The target is the fimbria/pilus periplasmic chaperone from Escherichia coli.

Target sequence: MSLSNIILLLVFCSFSIKAEDNFKGVYIVPTLIEFKDSRKAYIIVYNNTENDYILKQKIIHGDNYASSNLPFFVNPPIRLIKKGDNVTIGIIYLHDNYEMIRKNKYYLSVSFIPKVTSNKSHDNLSVPIVLTQEIPISFVAK

Starting binder: MPAPFIDVTPDGRIFYVDGDERIELRIVPDGDRARLIDVATGRPAPSLFREARRLPDPDRFLLAPADHPNRYVLTLLR

In silico complex, binder last:
Amino acid sequence: MSLSNIILLLVFCSFSIKAEDNFKGVYIVPTLIEFKDSRKAYIIVYNNTENDYILKQKIIHGDNYASSNLPFFVNPPIRLIKKGDNVTIGIIYLHDNYEMIRKNKYYLSVSFIPKVTSNKSHDNLSVPIVLTQEIPISFVAK
Amino acid sequence: MPAPFIDVTPDGRIFYVDGDERIELRIVPDGDRARLIDVATGRPAPSLFREARRLPDPDRFLLAPADHPNRYVLTLLR
């Protein structure tokens, strides 16, 4: 009786743990930022790797990486994400109406900057790459 | 069903990830364009992306997967 209950409990725990091992890499959910009934939107950054990164995020207009004075606030603009962690990034739209989003292509630009602590990359002839993910911003009619 | 994404390892290997599948890619510059080669087959993989191009100053590669709205930019550190 009691041994059977212990075995059943262990089986349930095992099923819960295995679902997340299939995703490796750095990625962001959702893949489209939609403003609906709120001026606030959120994304979640996942670091399913063995490496730490510095996240830097900002809004860009089209392909213009020097964009400034855009109608958005990003919180936080810089964040450490440790191996195995996830973090939430907030985006606030600052205008009274959504005409600028309808008329313009805006993206949230999230850069994954590796923490480099040594010259191992030079010694091994490897070249570090900064991966930047650009997530489009949209307005959804009420 | 999770959207495909781009994963980059610390040693600079690039992967297209779609569920359980990981396809290693090699990016070959071609003027202002970027050609994508499937490392395992040696064949071009242009159907994975709706846009693949090279950006100047600094030298970068912009990749836009065919099946979702995200863009990925790869910047080489030197």

All structures and outcomes here come from a structure prediction model, and real binding may differ.

What does D57L+Y72F do to the starting binder? Its loop residue D57 has no lasting target contact, while its strand residue Y72 rests on target L131 and Q133. Predicted affinity is far lower, and the model cannot place the variant reliably. Losing the tyrosine hydroxyl or the aspartate charge could matter, but this step cannot separate them.

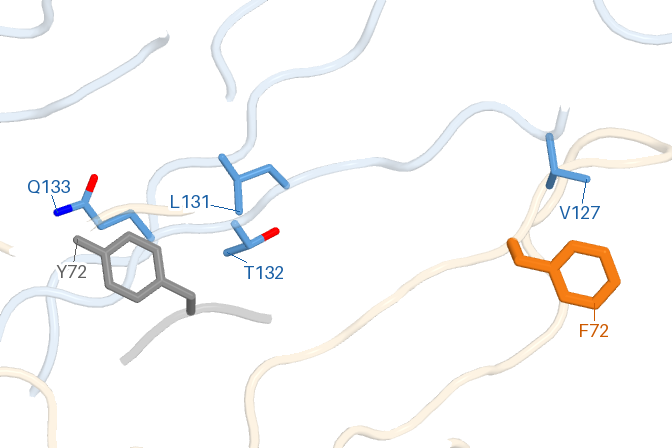
Y72F, overlaid on the earlier pose near target L131, T132 and Q133, with the old side chain gray, the new one orange and the target blue. Dashes in these pictures mark polar contacts in a single prediction; only those that persist from model to model count as bonds in the text.

How does D11E+V73I+L76D fare? Binder D11 grazes target S126, V73 pairs backbone to backbone with target T132, and L76 lies against target I129. The variant ranks far lower, with no dependable binding position. A charge beside hydrophobic I129 is a plausible cause, though the other changes may contribute.

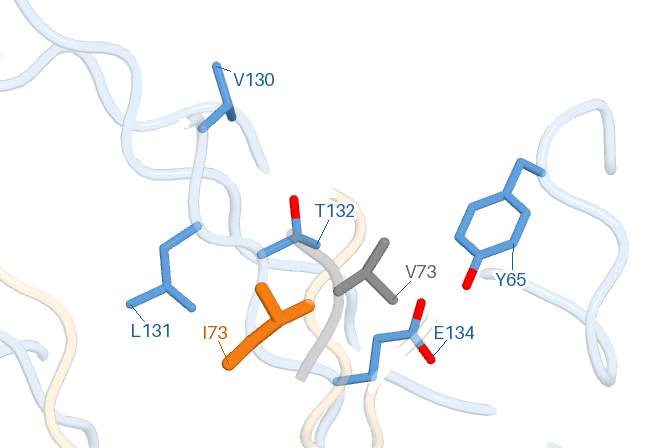
V73I, overlaid on the earlier pose near target V130, T132 and E134.

What about F5H, in the binder's first strand? F5 only skims target K24, G25 and V26. The modelled interaction gets stronger, and this design becomes the baseline. H5 settles against target Y27. A smaller ring that can form hydrogen bonds may suit this stretch of target backbone.

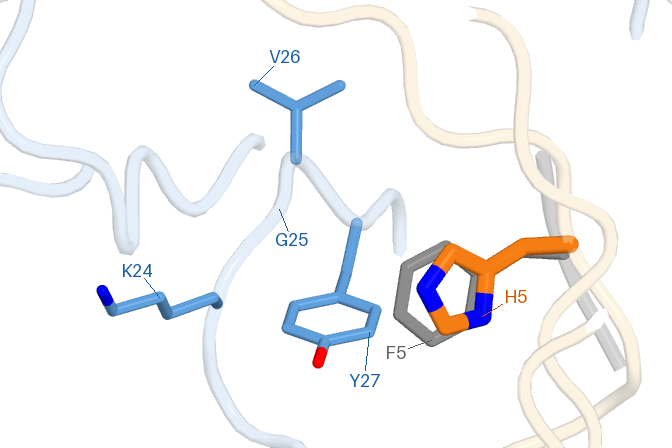
F5H beside target K24, G25, V26 and Y27.

Does P46S+A66L make a difference? Both positions lie in binder loops without steady target contact. Predicted affinity is higher, so both changes join the baseline. Neither new residue engages the target, and binder H5 and P69 lose contact with target Y27 and P136, respectively. The contacts do not explain the gain.

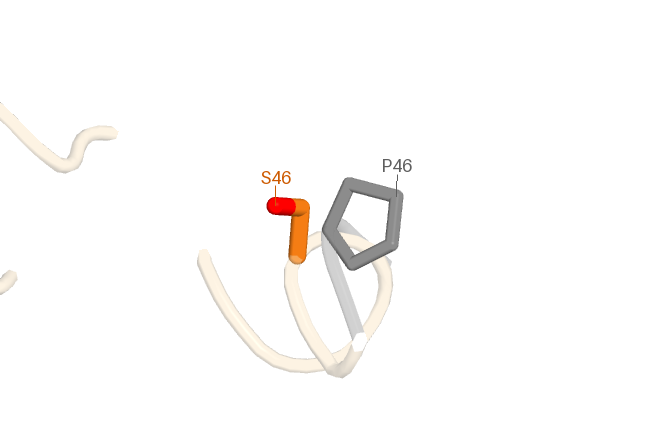
P46S, with no target residue near enough to draw.

What follows from G19A+N70Q? In the binder's loops, G19 makes no regular contact, while N70 hydrogen-bonds to target Q133 and the T31 backbone and touches E134 and I135. The rank is about the same, and the baseline stays. Q70 gives up the backbone bond but still reaches target T31, Q133 and I135, which may be enough.

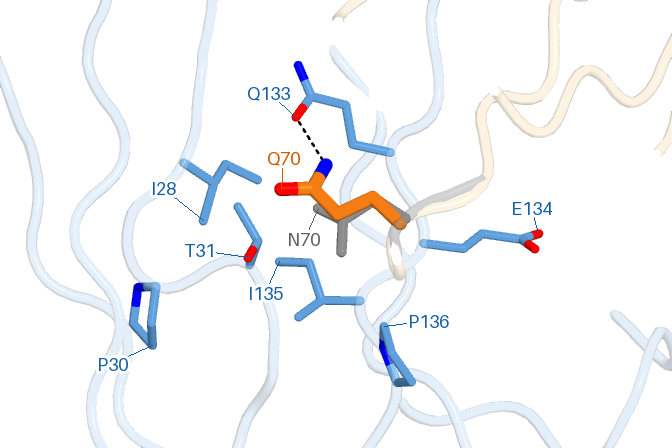
N70Q among target T31, Q133, E134 and I135.

What happens with H68Q alone? Binder H68 leans on target T31 from a loop. Predicted affinity hardly moves, and the change is not kept. Q68 has no steady contact and binder N70 loses its hydrogen bonds, while binder R71 gains one to target Y107, perhaps compensating.

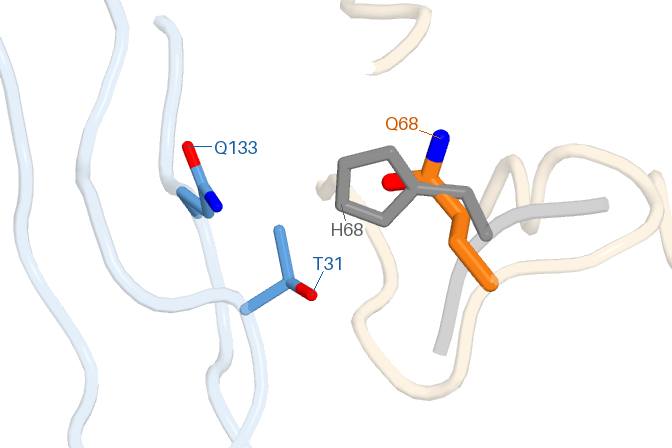
H68Q near target T31 and Q133.

Where does Y72N lead? Binder Y72 covers target L131 and Q133, and in this baseline also hydrogen-bonds to Q133. The modelled interaction gets weaker. N72 only brushes the target strand, and binder N70 loses its hydrogen bonds. Asparagine is probably too short and polar to cover this surface.

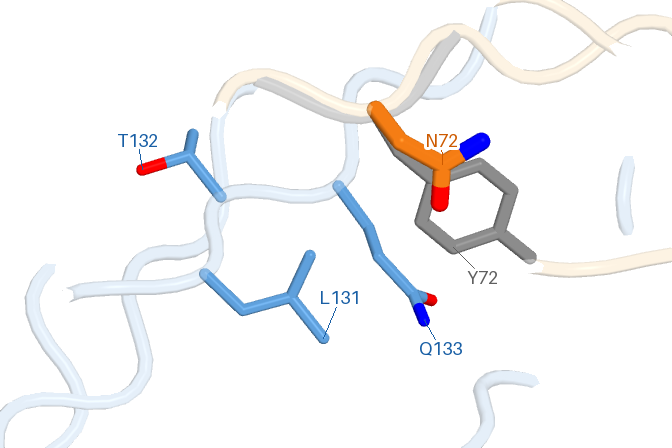
Y72N opposite target L131, T132 and Q133.

How does the binder respond to D7Y+D20K? Its strand residue D7 lightly touches target G25, and its loop residue D20 hydrogen-bonds to target N22. The variant ranks about level and is set aside. Y7 lies against target G25 and T49, but K20 loses the N22 bond and binder P2 leaves target F23. Gains and losses may cancel.

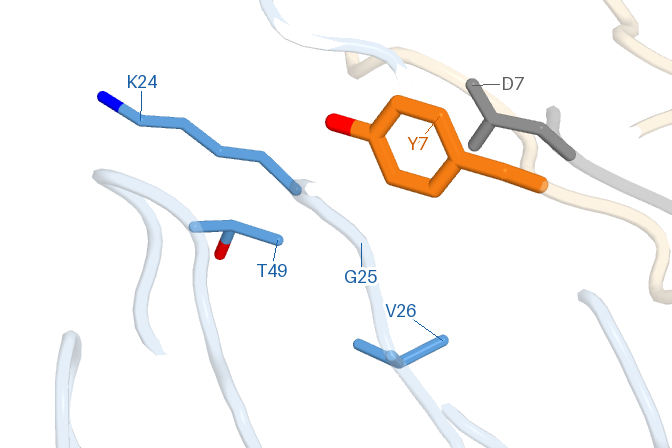
D7Y near target K24, G25, V26 and T49.

What is the effect of V8Y? Binder V8 sits against target L131 from the first strand. Predicted affinity is lower. Y8 keeps L131 and adds target Y53, while binder R60 loses target Y65. The large ring may crowd a space suited to valine, so an added contact need not help.

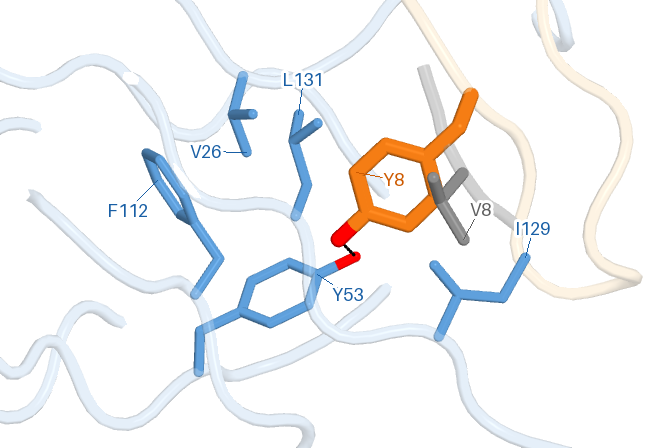
V8Y among target V26, Y53, F112, I129 and L131.

What comes of I6V+L74V? On the binder's strands, I6 touches target L131, and L74 touches both I129 and L131. The modelled interaction is essentially unchanged, and the baseline stands. V6 scarcely reaches L131, and V74 retains only I129. The patch seems to tolerate shorter side chains that remain hydrophobic.

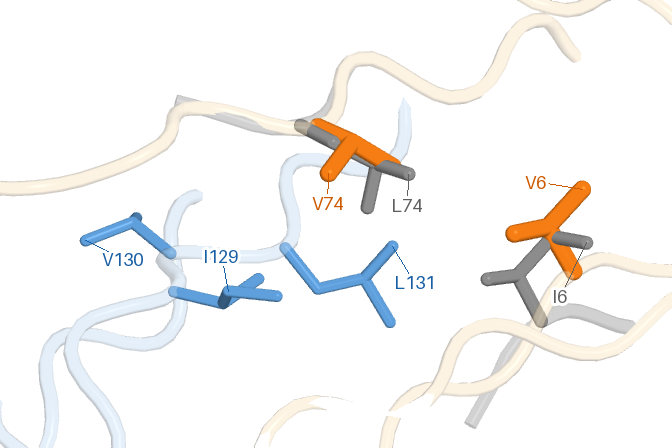
L74V and I6V facing target I129, V130 and L131.

How does D7P+I14L+R71Q compare? Binder D7 grazes target G25, and I14 contacts target I129. Binder R71 forms salt bridges with target D63 and E134, hydrogen-bonds to the G62 backbone and rests on Y107. This design ranks far lower. P7 meets target F23 and G25, L14 loses I129, and Q71 holds only E134. Removing a positive charge from an acidic site is a likely cause, but proline in a strand and the lost hydrophobic contact could also count.

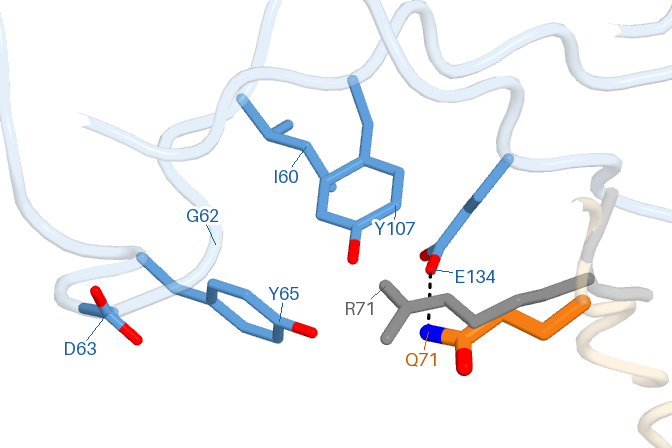
R71Q near target G62, D63, Y107 and E134.

What does D20F+Y72T bring? Binder D20 bonds to target N22, and Y72 spans target L131 and Q133. Predicted affinity is much lower. F20 has no lasting contact. T72 keeps L131 and a hydrogen bond to Q133, but binder N70 loses its hydrogen bonds, as it does with Y72N. A short polar residue at 72 may support that loop poorly, although D20F could share the blame.

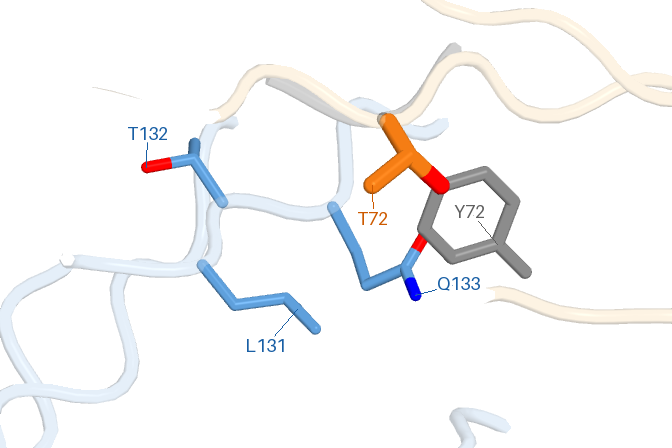
Y72T opposite target L131, T132 and Q133.

What results from H5Y+G12A+L76D? Binder H5 hydrogen-bonds to the target K24 backbone, G12 skims target V127 and I129, and L76 rests on I129. The modelled interaction gets weaker. Y5 keeps the bond and A12 contacts I129, but D76 leaves I129 and merely brushes target V127 and P128. Both variants with L76D rank lower, suggesting that charge is unwelcome here, though neither isolates it.

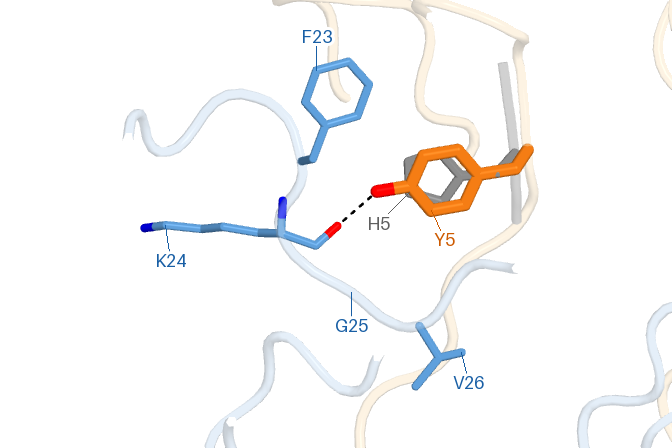
H5Y beside target F23, K24, G25 and V26.

Does P2K+R60Q shift the ranking? Binder P2, near the chain's start, touches target F23 and Y27, and strand residue R60 touches target Y65. The rank barely changes, and neither change is carried forward. Both new residues lack steady contacts, so these peripheral interactions appear dispensable.

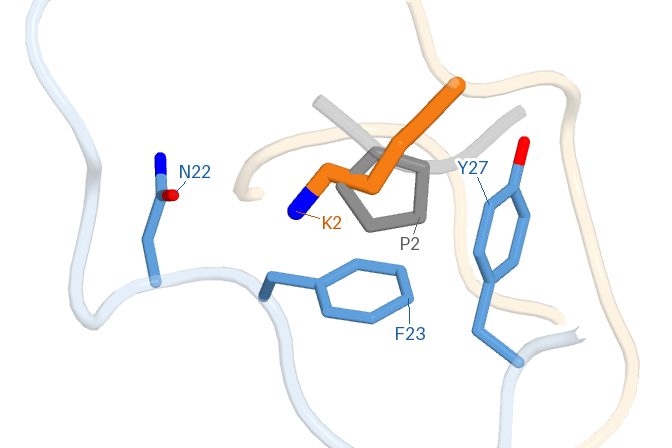
P2K near target N22, F23 and Y27.

How does R60K+Y72L+V73Y turn out? Binder R60 meets target Y65, Y72 meets L131 and Q133, and V73 pairs with the T132 backbone and touches E134. Predicted affinity is about the same, so the baseline holds. K60 loses its contact, L72 still touches Q133, and Y73 preserves valine's contacts. Backbone pairing can survive a side-chain swap, and position 72 evidently need not be aromatic in this combination.

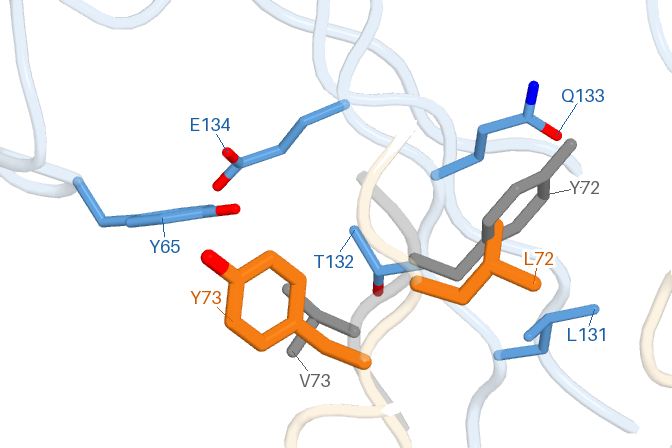
V73Y and Y72L near target Y65, L131, T132, Q133 and E134.

What about A45L+A64E+H68Q? Binder A45, in a loop, and A64, in a strand, have no steady target contact, while H68 leans on target T31. The design ranks higher and becomes the baseline. Q68 now hydrogen-bonds to T31, while L45 and E64 stay out of contact. Elsewhere, binder H5 regains target Y27 and D7 settles on target G25. Since H68Q alone is neutral, the gain seems to need one or both of the other changes, perhaps through the binder's own fold.

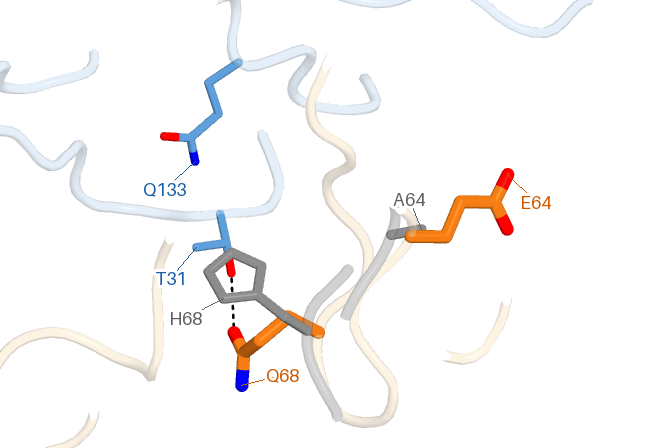
H68Q and A64E, with target T31 and Q133.

What does P10F do? Binder P10 touches target N51 from a loop. The modelled interaction stays about as strong, and the change is left out. F10 keeps N51 and adds target Y53, P114 and K115, but binder N70 loses contact with target Q133, and L76 with V127. Those losses may offset the ring's wider reach.

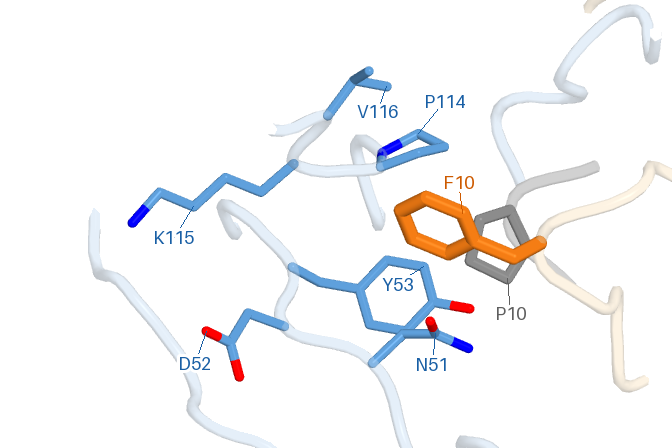
P10F near target N51, Y53, P114 and K115.

The best design overall carries F5H+A45L+P46S+A64E+A66L+H68Q. It ranks far higher than the starting binder, and its interface is predicted with confidence.

Final binder: MPAPHIDVTPDGRIFYVDGDERIELRIVPDGDRARLIDVATGRPLSSLFREARRLPDPDRFLLEPLDQPNRYVLTLLR

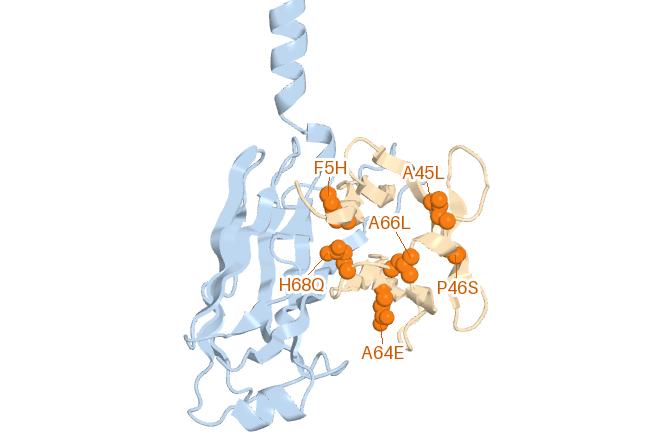
The final complex, with the target pale blue, the binder pale orange and the side chains that differ from the start as orange spheres.

The predictions favor a binder that lays a strand along the target's, with binder R71, V73, T75 and L77 pairing backbone to backbone with target E134, T132, V130 and P128. They also favor hydrophobic side chains of modest size at binder positions 6, 8, 14, 74 and 76, covering target I129 and L131. Arginine at 71 suits the acidic target pair D63 and E134. At 72, tyrosine is the best-supported choice, with leucine tolerated in one combination. At the edge, histidine is favored over phenylalanine at 5, beside target K24 and Y27, and polar residues at 68 and 70 fit near target T31 and Q133.

The predictions argue against tyrosine at 8 and short polar residues at 72. Less certainly, because other changes accompany them, they disfavor aspartate at 76 and the loss of arginine at 71. Extra aromatic contacts at 7 or 10 bring no predicted gain in these designs, whereas changes away from the interface can, for reasons the contacts do not reveal.